Designing a minibinder against a Neisseriaceae DUF3828 domain-containing protein

The surface our binder covers on this DUF3828 domain-containing protein is part helix and part loop, with hydrophobic side chains set among many acidic ones. The 64-residue binder meets it with two helices. Every structure and effect on binding here is a computed estimate, and none has been measured.

Target sequence: MKKILMGATLALLSLTASAQDPLQSQKLQIVKKIYKNGGDMGVLLNYASRDLKSVFDEDERNTPEGEMGCIDYDVTIQGQDSNPKEIIHSLKTSVTSNGNVLVTFKNLGQRMKLIYVMKCHNGRCLVDDVLEKGKSFKQQVRQCIRG

Starting binder: SIERKLEALEKIYPKVKAAYLRYRALEEAGGDRRLYLEALAEYKRARFKLDFYIFYHGLKVEVD

Each step mutates the best design so far, the baseline, and is judged against it. Mutations always refer to the binder.

Step 1. Is binding to the target preserved in the F55Q variant? Prediction: yes, essentially preserved. On binder helix 2, Phe55 rests against the target's Gly42, whereas glutamine hydrogen-bonds to the target's Asp40. Binder Tyr53 also loses touch with target Glu60. The gains and losses seem to cancel, and the baseline stays.

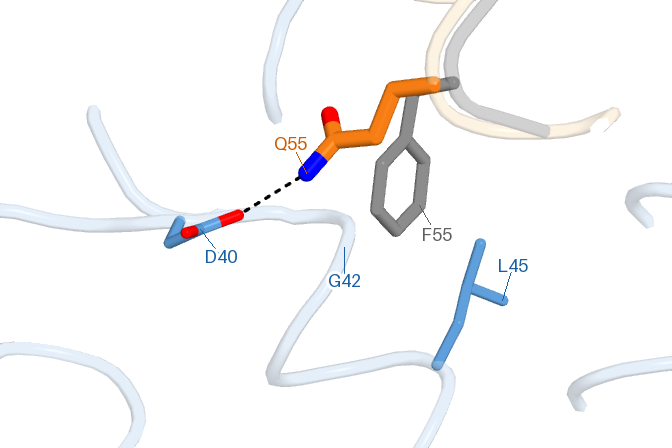
F55Q near target Asp40, Gly42 and Leu45, with the old side chain in gray, the new one in orange and target residues in blue. Only one of the repeated predictions is pictured each time, with dashes for its possible hydrogen bonds; the description keeps to bonds found in a majority of the models.

Step 2. Would you expect R4L to loosen this binder's hold on the target? Prediction: no, the hold is unchanged. Arg4, on helix 1, only grazes the target's Glu65, and so does leucine. With so little contact at stake, the charge apparently matters little. We keep arginine.

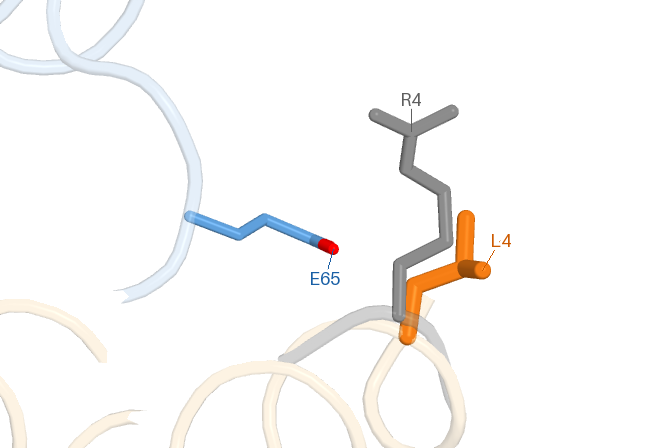
R4L beside target Glu65.

Step 3. Does K11E/A46E strengthen or weaken the complex? Prediction: it weakens it. Lys11 on helix 1 lies against the target's Glu65 and forms a salt bridge with it, while Ala46 on helix 2 just brushes the target's Met68. The variant has no reliable placement on the target. Two new carboxylates facing an acidic surface plausibly repel it, but this pair cannot tell us which matters.

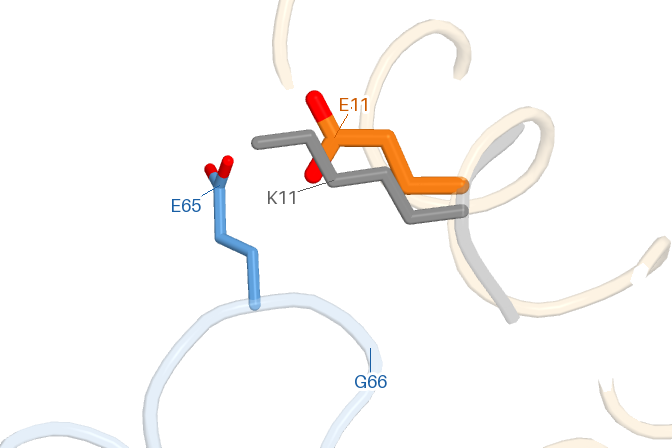
K11E, laid onto the earlier design's pose, with target Glu65 and Gly66.

Step 4. Compared with the baseline, does K15E/K49Y bind better? Prediction: no, binding declines. Lys15 on helix 1 hydrogen-bonds to the backbone of the target's Gly66, and Lys49 on helix 2 leans on the target's Met68. No dependable bound arrangement emerges for the variant. Glutamate cannot donate lysine's hydrogen bond, tyrosine is bulkier, and both mutations remove positive charge, so either could be responsible.

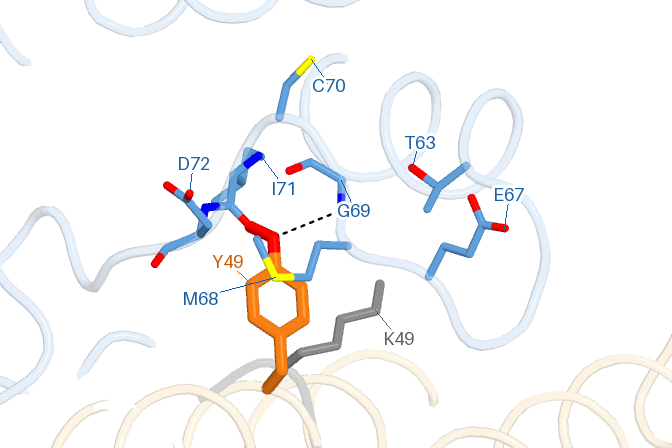
K49Y beside the target loop that includes Thr63, Glu67, Met68 and Asp72.

Step 5. Is binding preserved with K11E alone? Prediction: no, it is reduced. The salt bridge to the target's Glu65 is no longer possible, and the binder's position becomes uncertain. This mutation is therefore enough to cause a loss like that in step 3, probably by setting one negative charge against another. We still know nothing about A46E by itself.

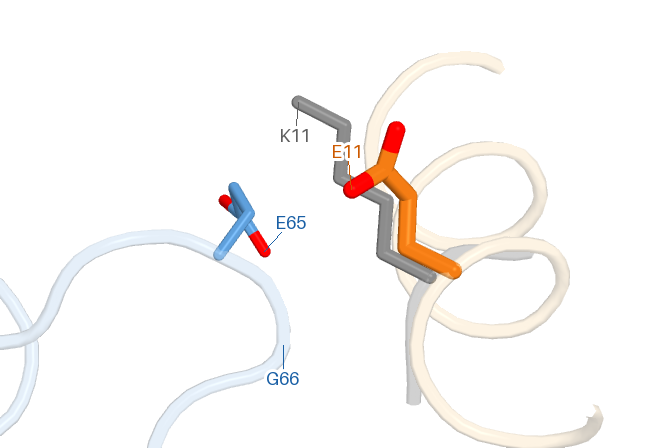
K11E with target Glu65 and Gly66.

Step 6. Would you expect F52W to loosen the hold? Prediction: no, it tightens it greatly. Phe52, on helix 2, sits against the target's helical residues Met41, Leu45 and Phe56. Tryptophan keeps all three and also reaches Gly42. Glycine has no side chain, so the broader indole ring probably covers hydrophobic surface that phenylalanine leaves open. Elsewhere, binder Glu7 is no longer close to the like-charged target Glu65, and binder Tyr53 leaves target Glu60. Trp52 joins the baseline.

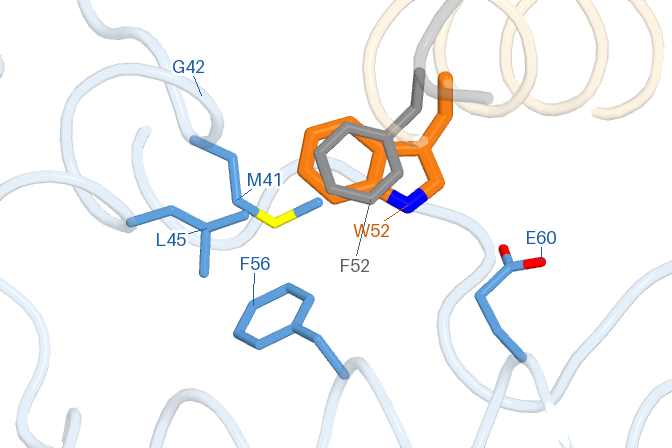
F52W among target Met41, Gly42, Leu45, Phe56 and Glu60.

Step 7. Does R45Y/F48Y strengthen or weaken the complex? Prediction: it weakens it severely. On helix 2, Arg45 touches the target's Gln80, and Phe48 nestles among the target's Met41, Asp72, Tyr73, Asp74 and Gln80. The variant cannot be placed with confidence. Lost positive charge or an added hydroxyl in a snug site could each explain this.

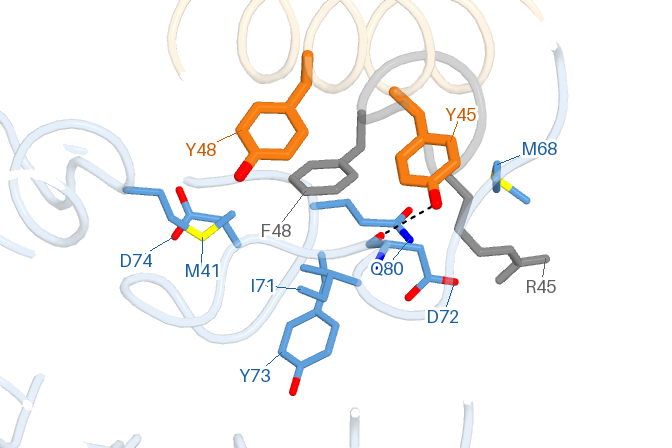
R45Y/F48Y with target Met41, Met68, Asp72, Tyr73, Asp74 and Gln80.

Step 8. Does A8S/W52F improve on the baseline's binding? Prediction: no, binding declines sharply. Ala8 on helix 1 sits against the target's Glu65, and Trp52 covers the hydrophobic patch from step 6. The variant has no trustworthy docking. Undoing the tryptophan is the likely cause, given its earlier effect, though this step does not clear the serine.

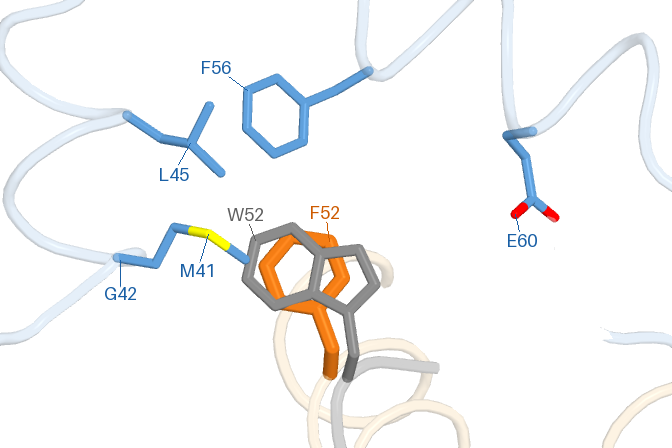
W52F among target Met41, Gly42, Leu45, Phe56 and Glu60.

Step 9. Is binding preserved in R45N/H57A? Prediction: no, it is greatly reduced. Arg45 contacts the target's Gln80, and His57, also on helix 2, hydrogen-bonds to the target's Glu60. Asparagine is shorter than arginine and uncharged, and alanine's side chain cannot hydrogen-bond. The bound position is left in doubt, and we cannot divide the blame.

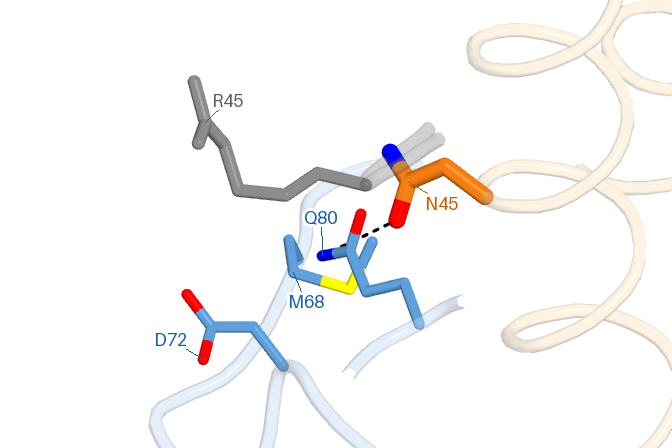
R45N with target Met68, Asp72 and Gln80.

Step 10. Would you expect F48L to loosen the hold? Prediction: yes, it loosens it greatly. Leucine is still hydrophobic, yet the variant finds no convincing fit. Phe48 spans the gap from the target's Met41 to its loop residues Asp72, Tyr73, Asp74 and Gln80. A smaller, branched side chain presumably cannot stand in for that flat ring.

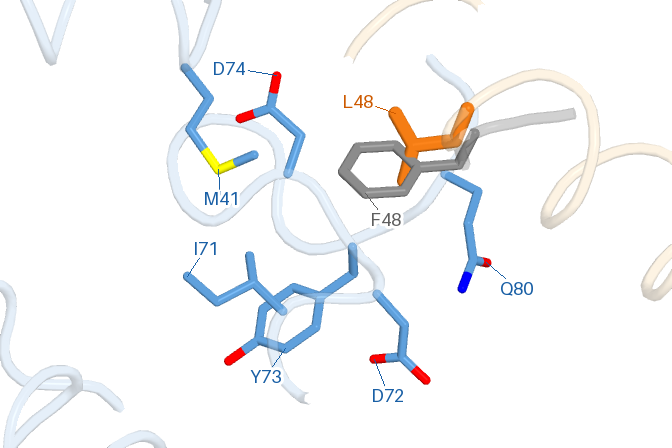
F48L among target Met41, Ile71, Asp72, Tyr73, Asp74 and Gln80.

Step 11. Does F55Q, on the present baseline, strengthen or weaken the complex? Prediction: it strengthens it. As in step 1, contact with the target's Gly42 gives way to a hydrogen bond with its Asp40, and this time binder His57 also settles against target Glu60. Why the different result? Trp52 now covers Gly42, which may make Phe55 redundant and turn an even trade into a gain. Gln55 is carried forward.

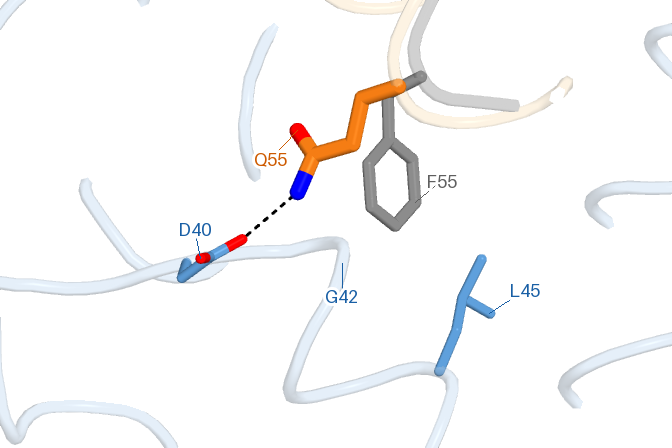
F55Q with target Asp40, Gly42 and Leu45.

Step 12. Does P14A/A46L bind better than the baseline? Prediction: yes, binding improves. Neither proline nor alanine at position 14 makes lasting contact with the target, and Leu46 only skims the target's Met68, which Ala46 does not steadily reach in this baseline. Binder Lys15 gains a salt bridge to target Glu67. Removing a proline may regularize helix 1, and leucine may add a little packing, but neither is tested alone. Both are carried forward.

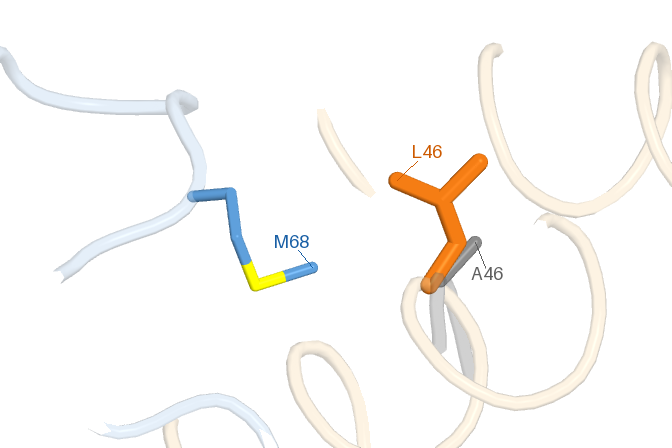
A46L beside target Met68.

Step 13. Is binding preserved with A8S alone? Prediction: yes, essentially preserved. Serine keeps alanine's contact with the target's Glu65 and adds a hydrogen bond to the backbone of its Gly66. Binder Lys11 also regains its salt bridge to Glu65. These additions bring no clear benefit, perhaps because they replace bonds to water. The result points further toward W52F as the problem in step 8. Ala8 stays.

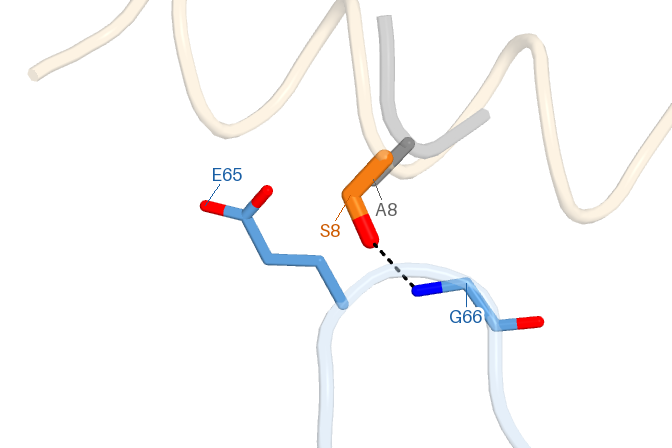
A8S with target Glu65 and Gly66.

Step 14. Would you expect K15R/F48Y to loosen the hold? Prediction: yes, it loosens. Arg15 keeps the salt bridge to the target's Glu67 but loses lysine's hydrogen bond to the Gly66 backbone. Tyr48 gains a hydrogen bond to the backbone of the target's Tyr73 but loses the contact with Ile71 that Phe48 makes in this baseline. Either loss could outweigh the new bond, and the baseline stands.

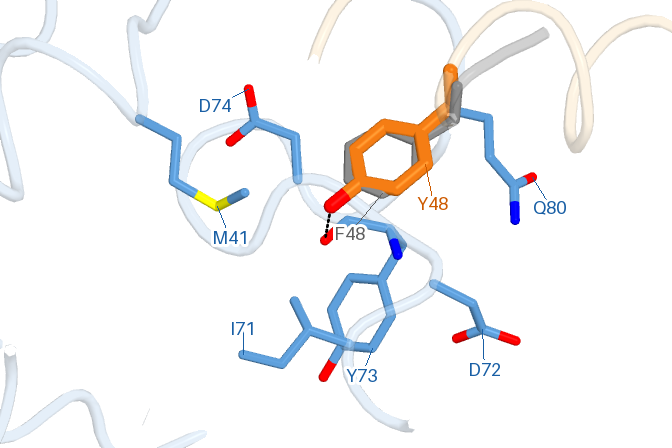
F48Y among target Met41, Ile71, Asp72, Tyr73, Asp74 and Gln80.

Step 15. Does F48R strengthen or weaken the complex? Prediction: it weakens it severely. The target's Asp72 and Asp74 might seem to invite a positive charge, yet no credible bound arrangement results. Phe48 also touches the target's Met41, Ile71 and Tyr73. Taken with step 10, this suggests that the site depends on the shape and nonpolar face of the ring.

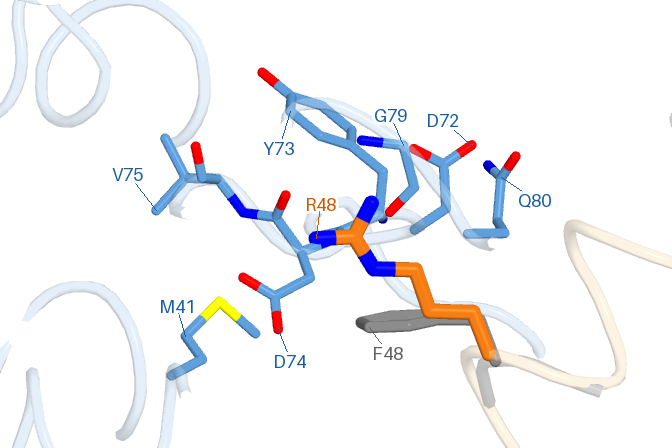
F48R, laid onto the earlier design's pose, with target residues including Met41, Asp72, Tyr73, Asp74 and Gln80.

Step 16. Does L21E/L35A bind better than the baseline? Prediction: no, binding is on a par. Position 21 on helix 1 and position 35 on helix 2 make no consistent target contact, before or after. Binder Tyr53 picks up a hydrogen bond to target Glu65, to little effect. An added acid seems tolerable away from the interface, but the pair is not adopted.

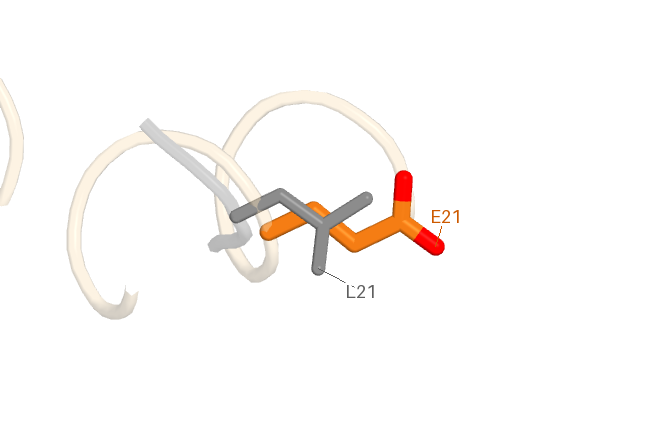
L21E, with no target residue close enough to draw.

Step 17. Is binding preserved in K44D/R45Q? Prediction: no, it is greatly reduced. On helix 2, Lys44 forms a salt bridge with the target's Asp81, while Arg45 now pairs with the target's Asp72 and lies against its Met68. The mutations reverse one charge and erase the other, and the variant cannot be docked reliably. Losing both bridges is a likely explanation, though their separate shares are unknown.

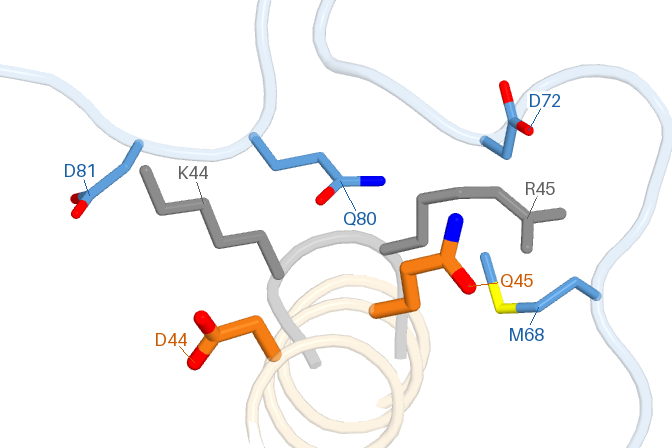
K44D/R45Q with target Met68, Asp72, Gln80 and Asp81.

Step 18. Would you expect K49A to loosen the hold? Prediction: no, the hold is unchanged. Alanine loses lysine's hydrogen bond to the backbone of the target's Glu67 but still touches its Met68. Binder Arg45 sits more closely against target Asp72, and binder Leu46 against target Met68, which may compensate. Lys49 remains in the baseline.

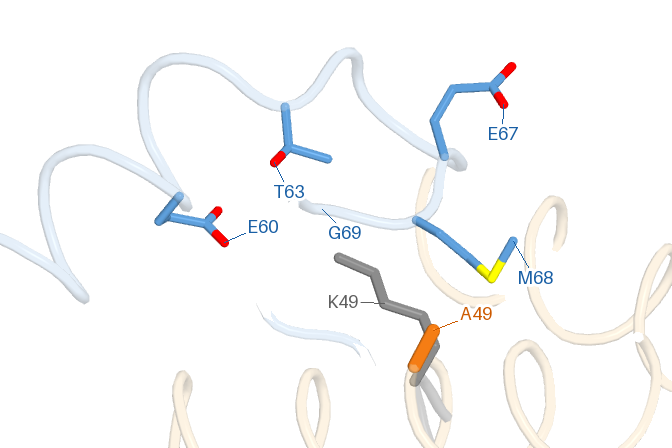
K49A with target Glu60, Thr63, Glu67, Met68 and Gly69.

The best design is the one from step 12, carrying P14A/A46L/F52W/F55Q. It is predicted to bind far better than the starting binder, with a confidently modelled interface.

Final binder: SIERKLEALEKIYAKVKAAYLRYRALEEAGGDRRLYLEALAEYKRLRFKLDWYIQYHGLKVEVD

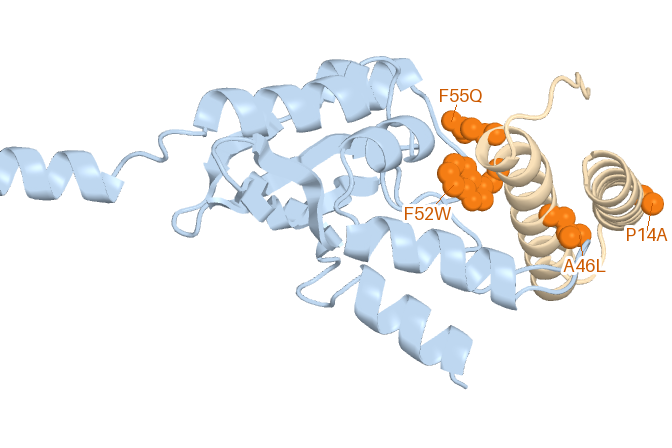
The whole final complex, with the target in pale blue, the binder in pale orange and side chains that differ from the start as orange spheres.

So what does this target want? The predictions favor two aromatic anchors on binder helix 2: tryptophan at 52, over the target's Met41, Gly42, Leu45 and Phe56, and phenylalanine at 48, between its Met41 and the loop around Tyr73. With Trp52 present, they favor glutamine at 55, bonding to the target's Asp40. Binder Tyr56, never varied, and His57 add hydrogen bonds to the target's Asp57 and Glu60, respectively. Ala14 and Leu46 are favored as a pair.

Around the anchors, the predictions favor positive side chains facing the acidic loops: binder Lys11 near target Glu65, Lys15 at Glu67, Lys44 at Asp81 and Arg45 at Asp72, although only Lys11 is tested alone. Binder positions 4, 8, 21, 35 and 49 appear more forgiving. The predictions argue against acids facing those loops, against going back to phenylalanine at 52, and against leucine, arginine or, less certainly, tyrosine at 48.